# Tuning a nanobody against a phage tail assembly chaperone

The starting design is a 115-residue nanobody (VHH) whose three binding loops lie across a helical surface of its target, a tail assembly chaperone from an unclassified Caudoviricetes phage. The target sequence may represent just one domain of that protein.

Target: MTKDIKKLTLDELKKQDERLDKQFDAYISIGDDVYEVKIDEVFRTSKQGKVLDDMIAFFQEGGKRLELLELATPYTSLLLIKHFTDLEIPDDFDDAIAHLQSLIDLGVFEAILNELPEKEVVKTYDKLRDVLNEMTNRFEIAQAEADLVAEQLENEVVKKMFVDGEIETDKQE

Starting nanobody: QVQLQESGGGLVQPGGSLRLSCAASGSNLVFYDVGWYRQPPGKQREWVATILIFGITEYADSVKGRFAISRDNAKNTVYLQMNDLKPEDTAVYYCNAKLSRSESWGQGTQVTVSS

Folding the sequences together gives this model.
């Protein structure tokens, strides 16, 4: 096998990019009925970004509706189906949750997930983990900095009380 | 269906360490919440630790600070690092994988902490 060094022209880039659209067929059974699912062979980085965007929106919504946090694991897997297959998953959050429940109740959710290309799934989860961990670390640092500022303000108030006597004067009443 | 196989159990002295492994086949553990449970002699099975999606971990109070659960997605394996082991940690340890209503258990591995 000979590997030639090539120039990355605009035409060659477009040719390579078009290969990222290749899909394969998978087959899912519900009772006696068989359904075709088209699945991306390679998970585009730009689509992985859409999964992350949807996960961020999910956690923002979960902060308002705590019962949704129990769905984080299956919902993440649903987002892989949404972005890397031709199965139609609703954009509306409540409709997507109802759709997820139907897939689970019909017993096909795991079957669809097991058809996804393992290497791409693992790579995608590892990337999402790395980004989410970095966001969590940044949030913890920002919270610690906010706590430190609040503590400094409290110390300034206490310092004023001892120098000015404002609180001791109030209490003597 | 995901199939789970535990390993790494054995006999250890108090204060010692062990690392349990839960290797999966038939499906990828990235889709699952994975947990460790244990059944002490003559007692009911009790929860020990869970690793959720993206590395979120939860621990029973009795093991917090001594045990660490982790996952290696490339090896399709979850680990339980057990440090500062005590006689009360003696049990059969079971790996569990959950995805919605699907739940799979391993056959268990014996951990014995004794002088």
């Amino acid at each position: 096998m000979t590997k030639d060094i090539k120039k990355l022209t605009l035409d060659e880039l477009k040719k390579q990019d078009e290969r990222l659209d290749k899909q394969f067929d998978a087959y899912i059974s519900i009772g006696d009925d068989v359904y075709e699912v088209k699945i991306d062979e390679v998970f585009r980085t730009s689509k992985q970004g859409k999964v992350l965007d949807d996960m961020i929106a999910f956690f923002q919504e979960g902060g308002k509706r705590l019962e949704l946090l129990e769905l984080a694991t299956p919902y993440t897997s649903l987002l892989l189906i949404k972005h890397f297959t031709d199965l139609e998953i609703p954009d509306d959050f409540d409709d997507a949750i109802a759709h997820l429940q139907s897939l689970i109740d019909l017993g096909v959710f795991e079957a669809i997930l097991n058809e996804l290309p393992e290497k791409e799934v693992v790579k995608t989860y590892d990337k999402l983990r790395d980004v989410l961990n970095e966001m969590t670390n940044r949030f913890e640092i920002a919270q610690a900095e906010a706590d430190l500022v609040a503590e400094q303000l409290e110390n300034e108030v206490v310092k004023k009380m001892f120098v000015d006597g404002e609180i001791e004067t109030d209490k003597q009443e | 269906q995901v199939q789970l196989q535990e390993s790494g159990g054995g006999l250890v002295q108090p204060g010692g360490s062990l690392r349990l492994s839960c290797a999966a086949s038939g499906s990828n553990l990235v889709f699952y919440d994975v947990g460790w449970y244990r059944q002490p002699p003559g007692k009911q099975r009790e929860w020990v630790a869970t690793i959720l999606i993206f590395g979120i971990t939860e621990y029973a109070d009795s093991v917090k600070g001594r045990f660490a659960i982790s996952r290696d997605n490339a090896k399709n394996t979850v680990y339980l690092q057990m440090n500062d082991l005590k006689p009360e940690d003696t049990a059969v340890y079971y790996c569990n994988a959950k995805l919605s209503r699907s739940e799979s258990w391993g056959q268990g591995t014996q951990v014995t902490v004794s002088s």

Residues are numbered sequentially along each chain, not by an antibody scheme. Every structure and binding effect here is a prediction, however plausible, and none has been measured.

In CDR1, V30 and F31 rest on target Y125, and F31 also reaches target L113 and V121. Around them, the nanobody's S27, N28, Y32 and D33 hydrogen-bond to target N114, E118, E110 and T73, respectively.

In CDR2, I53 lies against target T73, T76 and Y125, while F54 covers target T76, L128, R129 and L132. In CDR3, L99 meets target F109 and E110, and R101 forms a salt bridge with target D105. Framework residue N73 adds a hydrogen bond to target D126.

Each step makes one or more swaps in the nanobody and is compared with the parent sequence, the best design up to that point.

## CDR1 near target E110 and N114

The first swap, Y32F, is predicted to be harmless. Removing the hydroxyl removes the hydrogen bond to target E110, and the remaining ring only grazes target T73 and E110. The backbone of nanobody V2 picks up a bond to E110, which may compensate. With no gain, the parent sequence stays.

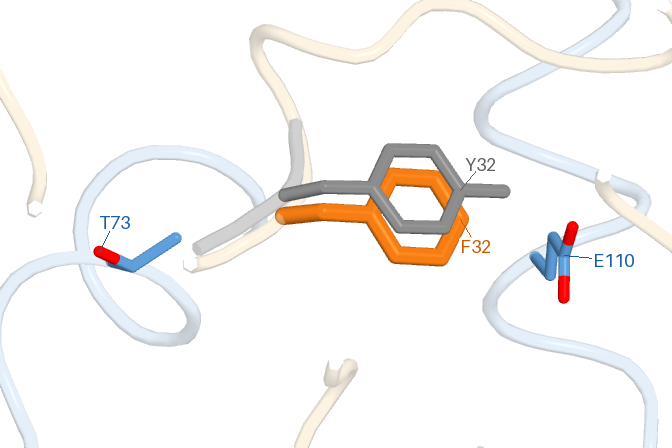
Y32F near target T73 and E110, with the old side chain in gray, the new one in orange and target residues in blue. Throughout, dashed lines are the polar contacts of just the one model drawn; the text goes by what most predictions agree on, which may be fewer bonds.

For G26E/S27P, the predicted effect is strongly negative, and the model cannot place the nanobody with confidence. In the parent sequence, G26 brushes target N114 and S27 hydrogen-bonds to it. Proline lacks serine's hydroxyl and backbone NH, and both swaps restrict the backbone, so the loop may be unable to keep its shape. Either swap could be responsible, and neither is kept.

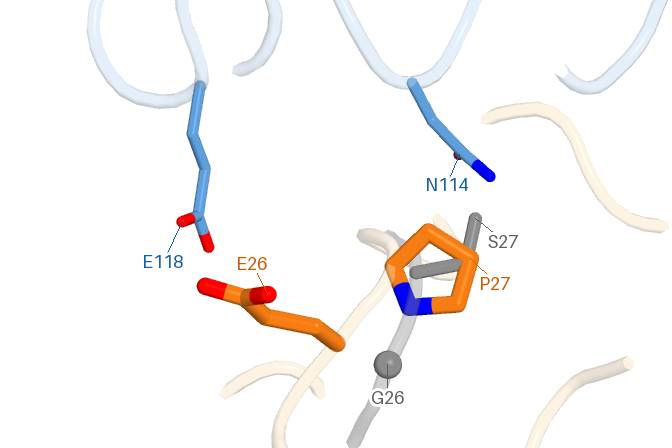
G26E/S27P laid onto the parent sequence's pose, near target N114 and E118.

F31I/Y32F comes out far behind in the prediction, with no reliable binding pose. Since Y32F alone makes little difference, suspicion falls on F31I. A shorter, branched isoleucine probably cannot span target L113, V121 and Y125 as the phenylalanine ring does. The pair is dropped.

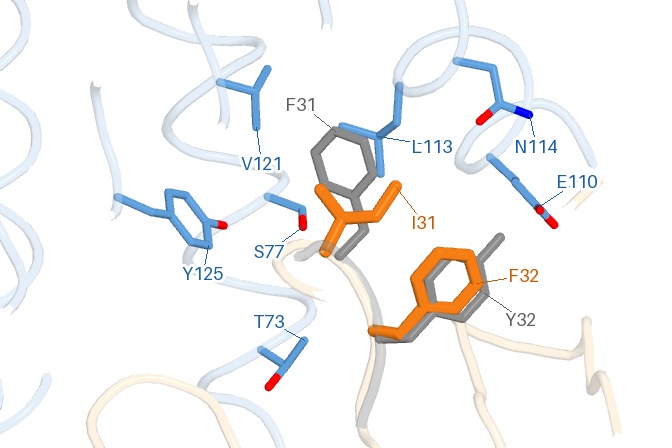
F31I/Y32F with nearby target residues including E110, L113, V121 and Y125.

## CDR2 around target T73

L52I is predicted to be helpful. The leucine has no consistent contact with the target, and the isoleucine only skims target T73 and Y125, so the larger changes are next door. The backbone of nanobody I53 gains a hydrogen bond to target T73, and F54 extends onto target M55 and F59. Meanwhile, nanobody N28 loses its bond to target E118, and D33 stops packing against target T73.

Moving the side-chain branch closer to the backbone may set CDR2 in a more suitable shape. L52I enters the parent sequence.

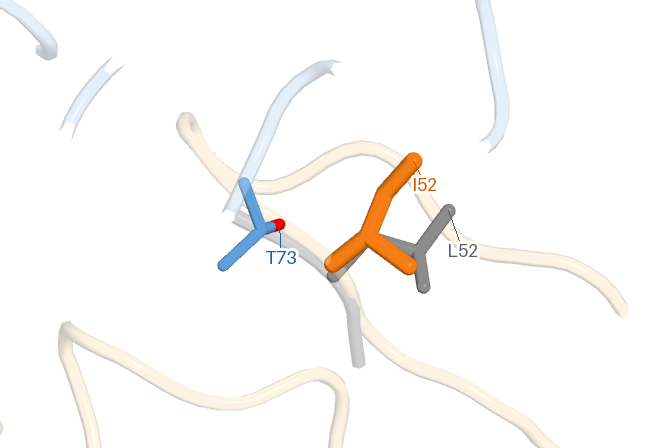
L52I beside target T73.

The next step, F54M, has a negative predicted effect. Phenylalanine lies against target M55, F59, L128, R129 and L132, with a backbone hydrogen bond to target Y125. Of these partners, methionine keeps only F59 and L132. It is hydrophobic too, but its thin, flexible chain seems a poor substitute for a flat ring on so broad a patch. F54 stays.

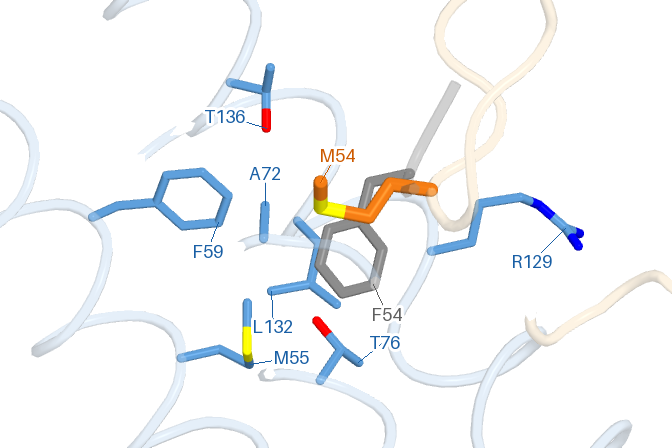
F54M among target residues including M55, F59, R129 and L132.

With I53V, the design comes out far ahead in the prediction. Valine keeps the same partners as isoleucine, packing against target A72, T73, T76 and Y125 and retaining the backbone bond to T73. The nanobody shifts, however, restoring the bond from its N28 to target E118 and bringing its F54 onto target T76.

Removing a single methyl group may let the loop settle into a tight space, although the contacts alone do not account for so large a gain. The parent sequence now carries L52I/I53V.

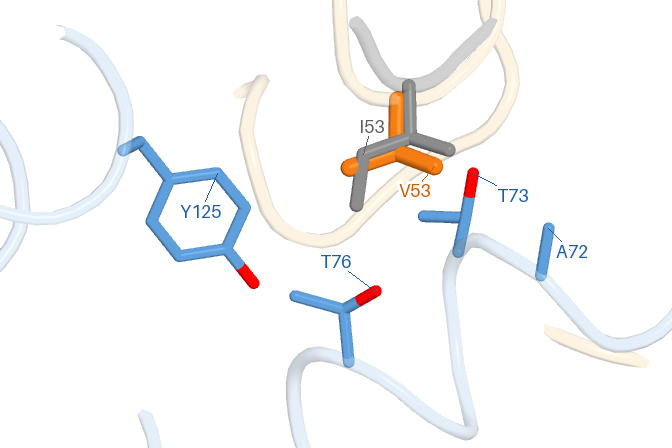
I53V with target A72, T73, T76 and Y125.

## CDR1 against target Y125

S27K/V30F is predicted to be very harmful, leaving the nanobody's position uncertain. It replaces the small serine bonded to target N114 with a long, charged lysine, and the compact valine on target Y125 with a bulky ring. Crowding at either site is plausible, but this step cannot separate them. Both swaps are discarded.

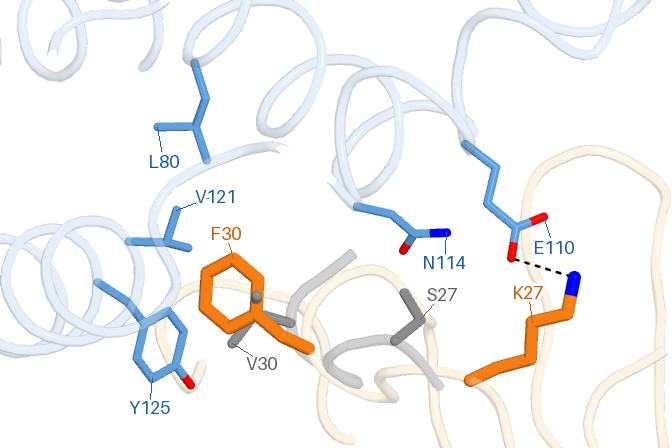
S27K/V30F near target residues including N114, V121 and Y125.

F31M falls far behind the parent sequence in the prediction, and no dependable pose emerges. This time position 31 changes alone. Methionine, like the isoleucine tried earlier, is nonpolar but has no ring, which suggests that the surface formed by target L113, V121 and Y125 needs phenylalanine's shape as well as its hydrophobicity. F31 is retained.

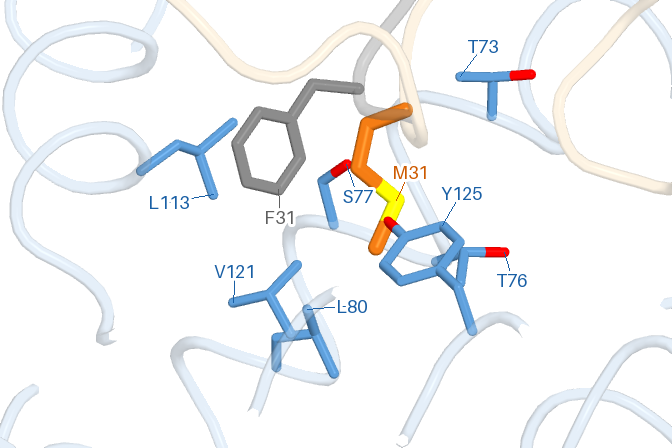
F31M laid onto the parent sequence's pose, among target residues including L113, V121 and Y125.

The predicted effect of V30Y is strongly negative. Tyrosine still rests on target Y125 and even adds a hydrogen bond to target D126, but the nanobody moves and its N28 loses the bond to target E118. The ring may fit only by displacing the rest of the loop, which would also be consistent with the result for S27K/V30F. A new hydrogen bond is no guarantee of a better fit, and valine stays.

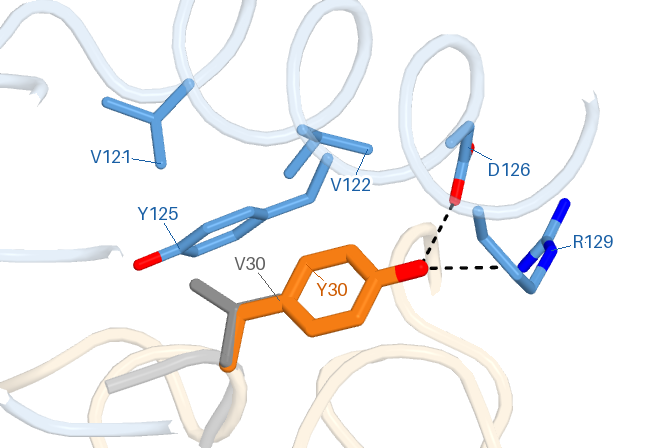
V30Y near target V121, V122, Y125, D126 and R129.

## CDR3 and the contacts with target T73

R101S is neutral in the prediction. The arginine forms a salt bridge in the starting design, but it has no lasting target contact in the current parent sequence, and neither does the serine. Although the pose shifts, there appears to be little to lose here. The swap is not carried forward.

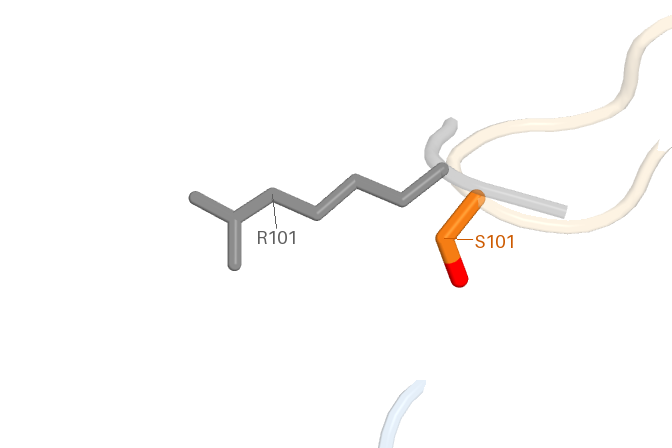
R101S, with no target residue close enough to be drawn.

D33G/I52M comes out well behind in the prediction, by a large margin. Glycine gives up the aspartate's hydrogen bond to target T73 and only just reaches that residue. Methionine lightly touches target L69 and T73, as isoleucine does, along with target E70, and the pose changes. The lost bond, a more flexible CDR1 or the loss of branching at position 52 could each contribute. The parent sequence is unchanged.

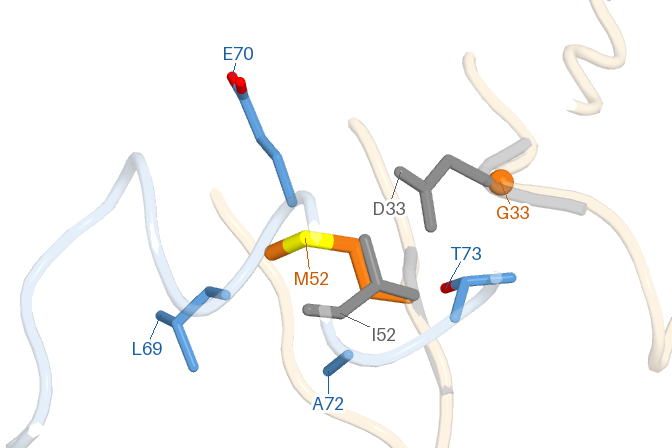
D33G/I52M beside target L69, E70, A72 and T73.

On its own, I52T is predicted to be very harmful. Threonine loses isoleucine's light contact with target L69 and T73, and the nanobody repositions. Its V53 comes away from target A72 and T76 and loses the backbone bond to T73. New packing of nanobody D33 on target T73 and of S100 on target P74 does not make up for this.

Threonine branches where isoleucine does but is smaller and polar, so position 52 seems to need nonpolar bulk as well as shape to support its neighbor. I52 remains.

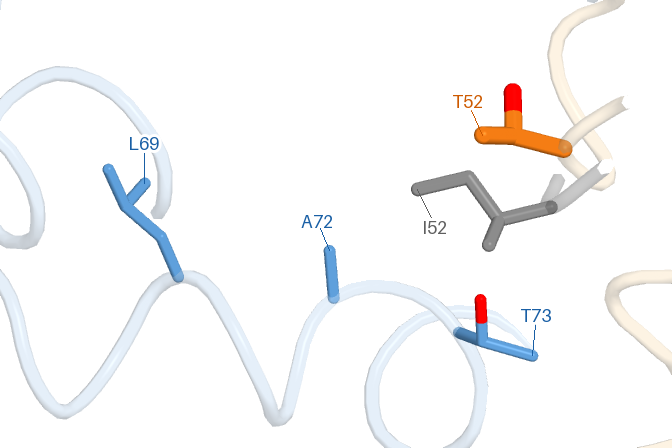
I52T near target L69, A72 and T73.

## The edges at target E118 and D105

For N28L/K98G, the predicted effect is positive. Leucine trades the asparagine's hydrogen bond to target E118 for packing against E118 and V121, plausibly using the nonpolar stretch of the glutamate side chain. Neither lysine nor glycine at position 98 holds a contact with the target, but the pose shifts and neighboring L99 gains target P74.

Better packing in CDR1 and more freedom in CDR3 are both possible explanations, so the credit belongs to the pair. Both swaps join the parent sequence.

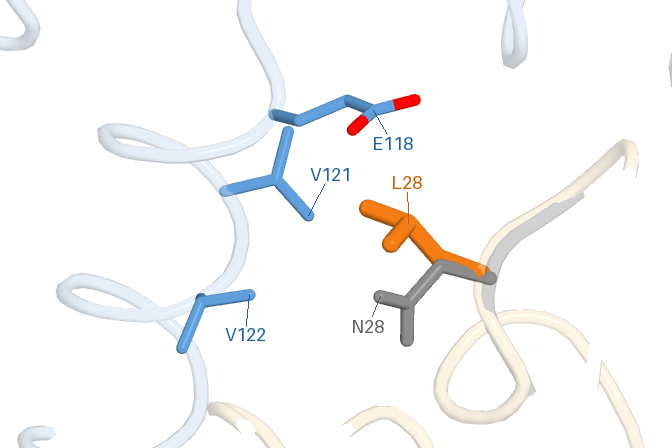
N28L, from the N28L/K98G step, with target E118, V121 and V122.

L28N/R101D comes out behind in the prediction. Position 28 returns to hydrogen-bonding with target E118 and gives up its packing on E118 and V121. Nanobody R101 has regained its salt bridge to target D105 in the parent sequence, and aspartate removes it, while nanobody L99 leaves target P74. The cost could come from losing the leucine or from putting a negative charge near the acidic D105. Neither swap is adopted.

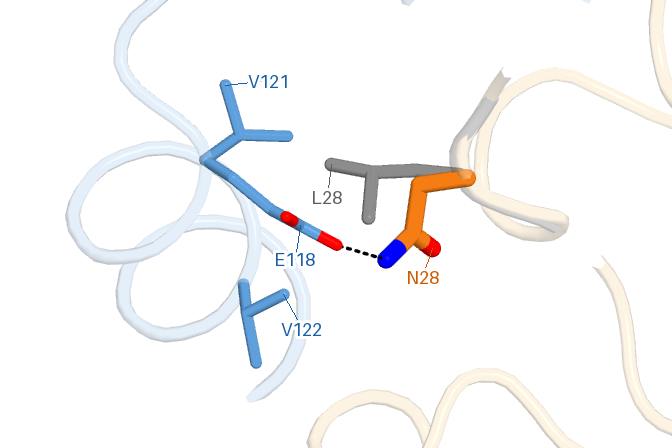
L28N, from the L28N/R101D step, with target E118, V121 and V122.

R101G is predicted to be harmless, even though the salt bridge to target D105 disappears and glycine makes no stable contact in its place. Ion pairs at the edge of an interface often contribute little, because water competes for both charges. Loss of the bridge alone is therefore unlikely to explain the previous step. Since glycine offers no advantage, R101 stays.

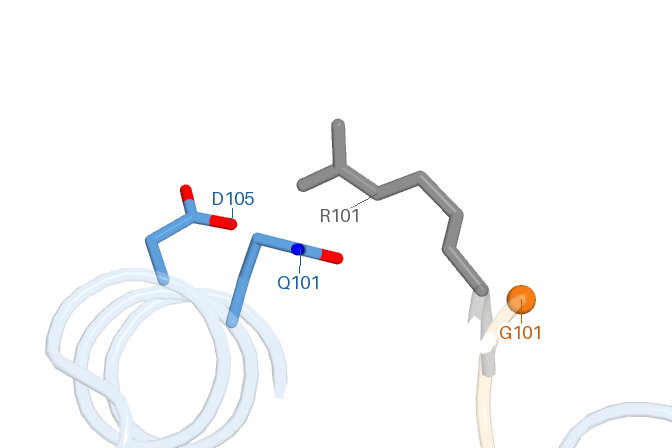
R101G near target Q101 and D105.

S100D comes out level with the parent sequence in the prediction. Aspartate lies against target I104 just as serine does. Elsewhere, nanobody F31 loses its packing on target Y125 and L99 loses target P74, and the contacts do not explain why this costs so little. The swap is left out.

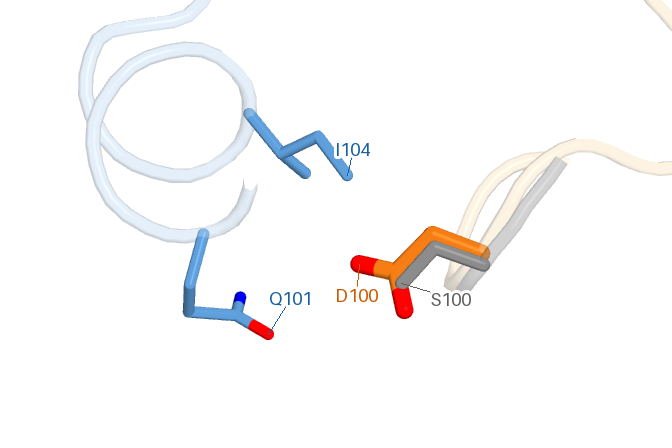
S100D beside target Q101 and I104.

## What this target wants from a binder

The best design overall carries N28L/L52I/I53V/K98G. It comes out far ahead of the start in the prediction, with a confidently modelled interface.

Final nanobody: QVQLQESGGGLVQPGGSLRLSCAASGSLLVFYDVGWYRQPPGKQREWVATIIVFGITEYADSVKGRFAISRDNAKNTVYLQMNDLKPEDTAVYYCNAGLSRSESWGQGTQVTVSS

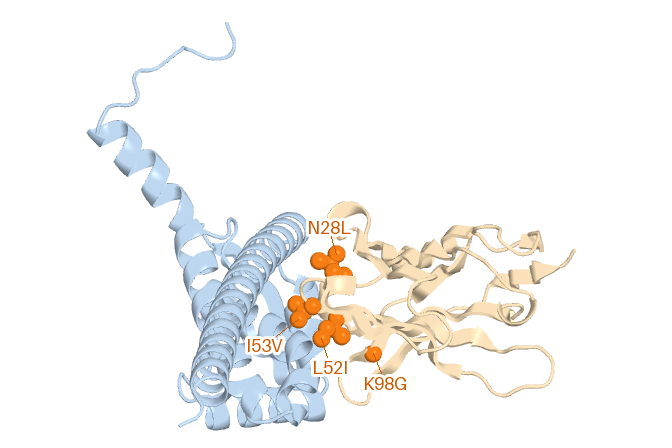
The whole final complex, with the target in pale blue, the nanobody in pale orange and the side chains that differ from the start as orange spheres.

The predictions favor a closely fitted, largely hydrophobic interface carried by CDR1 and CDR2. They favor phenylalanine at nanobody position 31, against target L113, V121 and Y125, and again at position 54, across target M55, F59, T76, L128, R129 and L132. Compact valines suit position 30, on target Y125, and position 53, on target A72, T73, T76 and Y125. Isoleucine does best at position 52, apparently by supporting the loop. Leucine at 28 and glycine at 98 are favored as a pair.

Among the nanobody's polar contacts, S27 with target N114 and D33 with target T73 are prudent to keep, though neither is changed in isolation. The hydroxyl of nanobody Y32 and the salt bridge of R101 appear dispensable, and position 100 accepts serine or aspartate.

The predictions argue against replacing either phenylalanine with a flexible chain, putting a large ring at position 30, or using a small polar residue at position 52. On this surface, they favor matching size and shape over adding bulk or an extra hydrogen bond.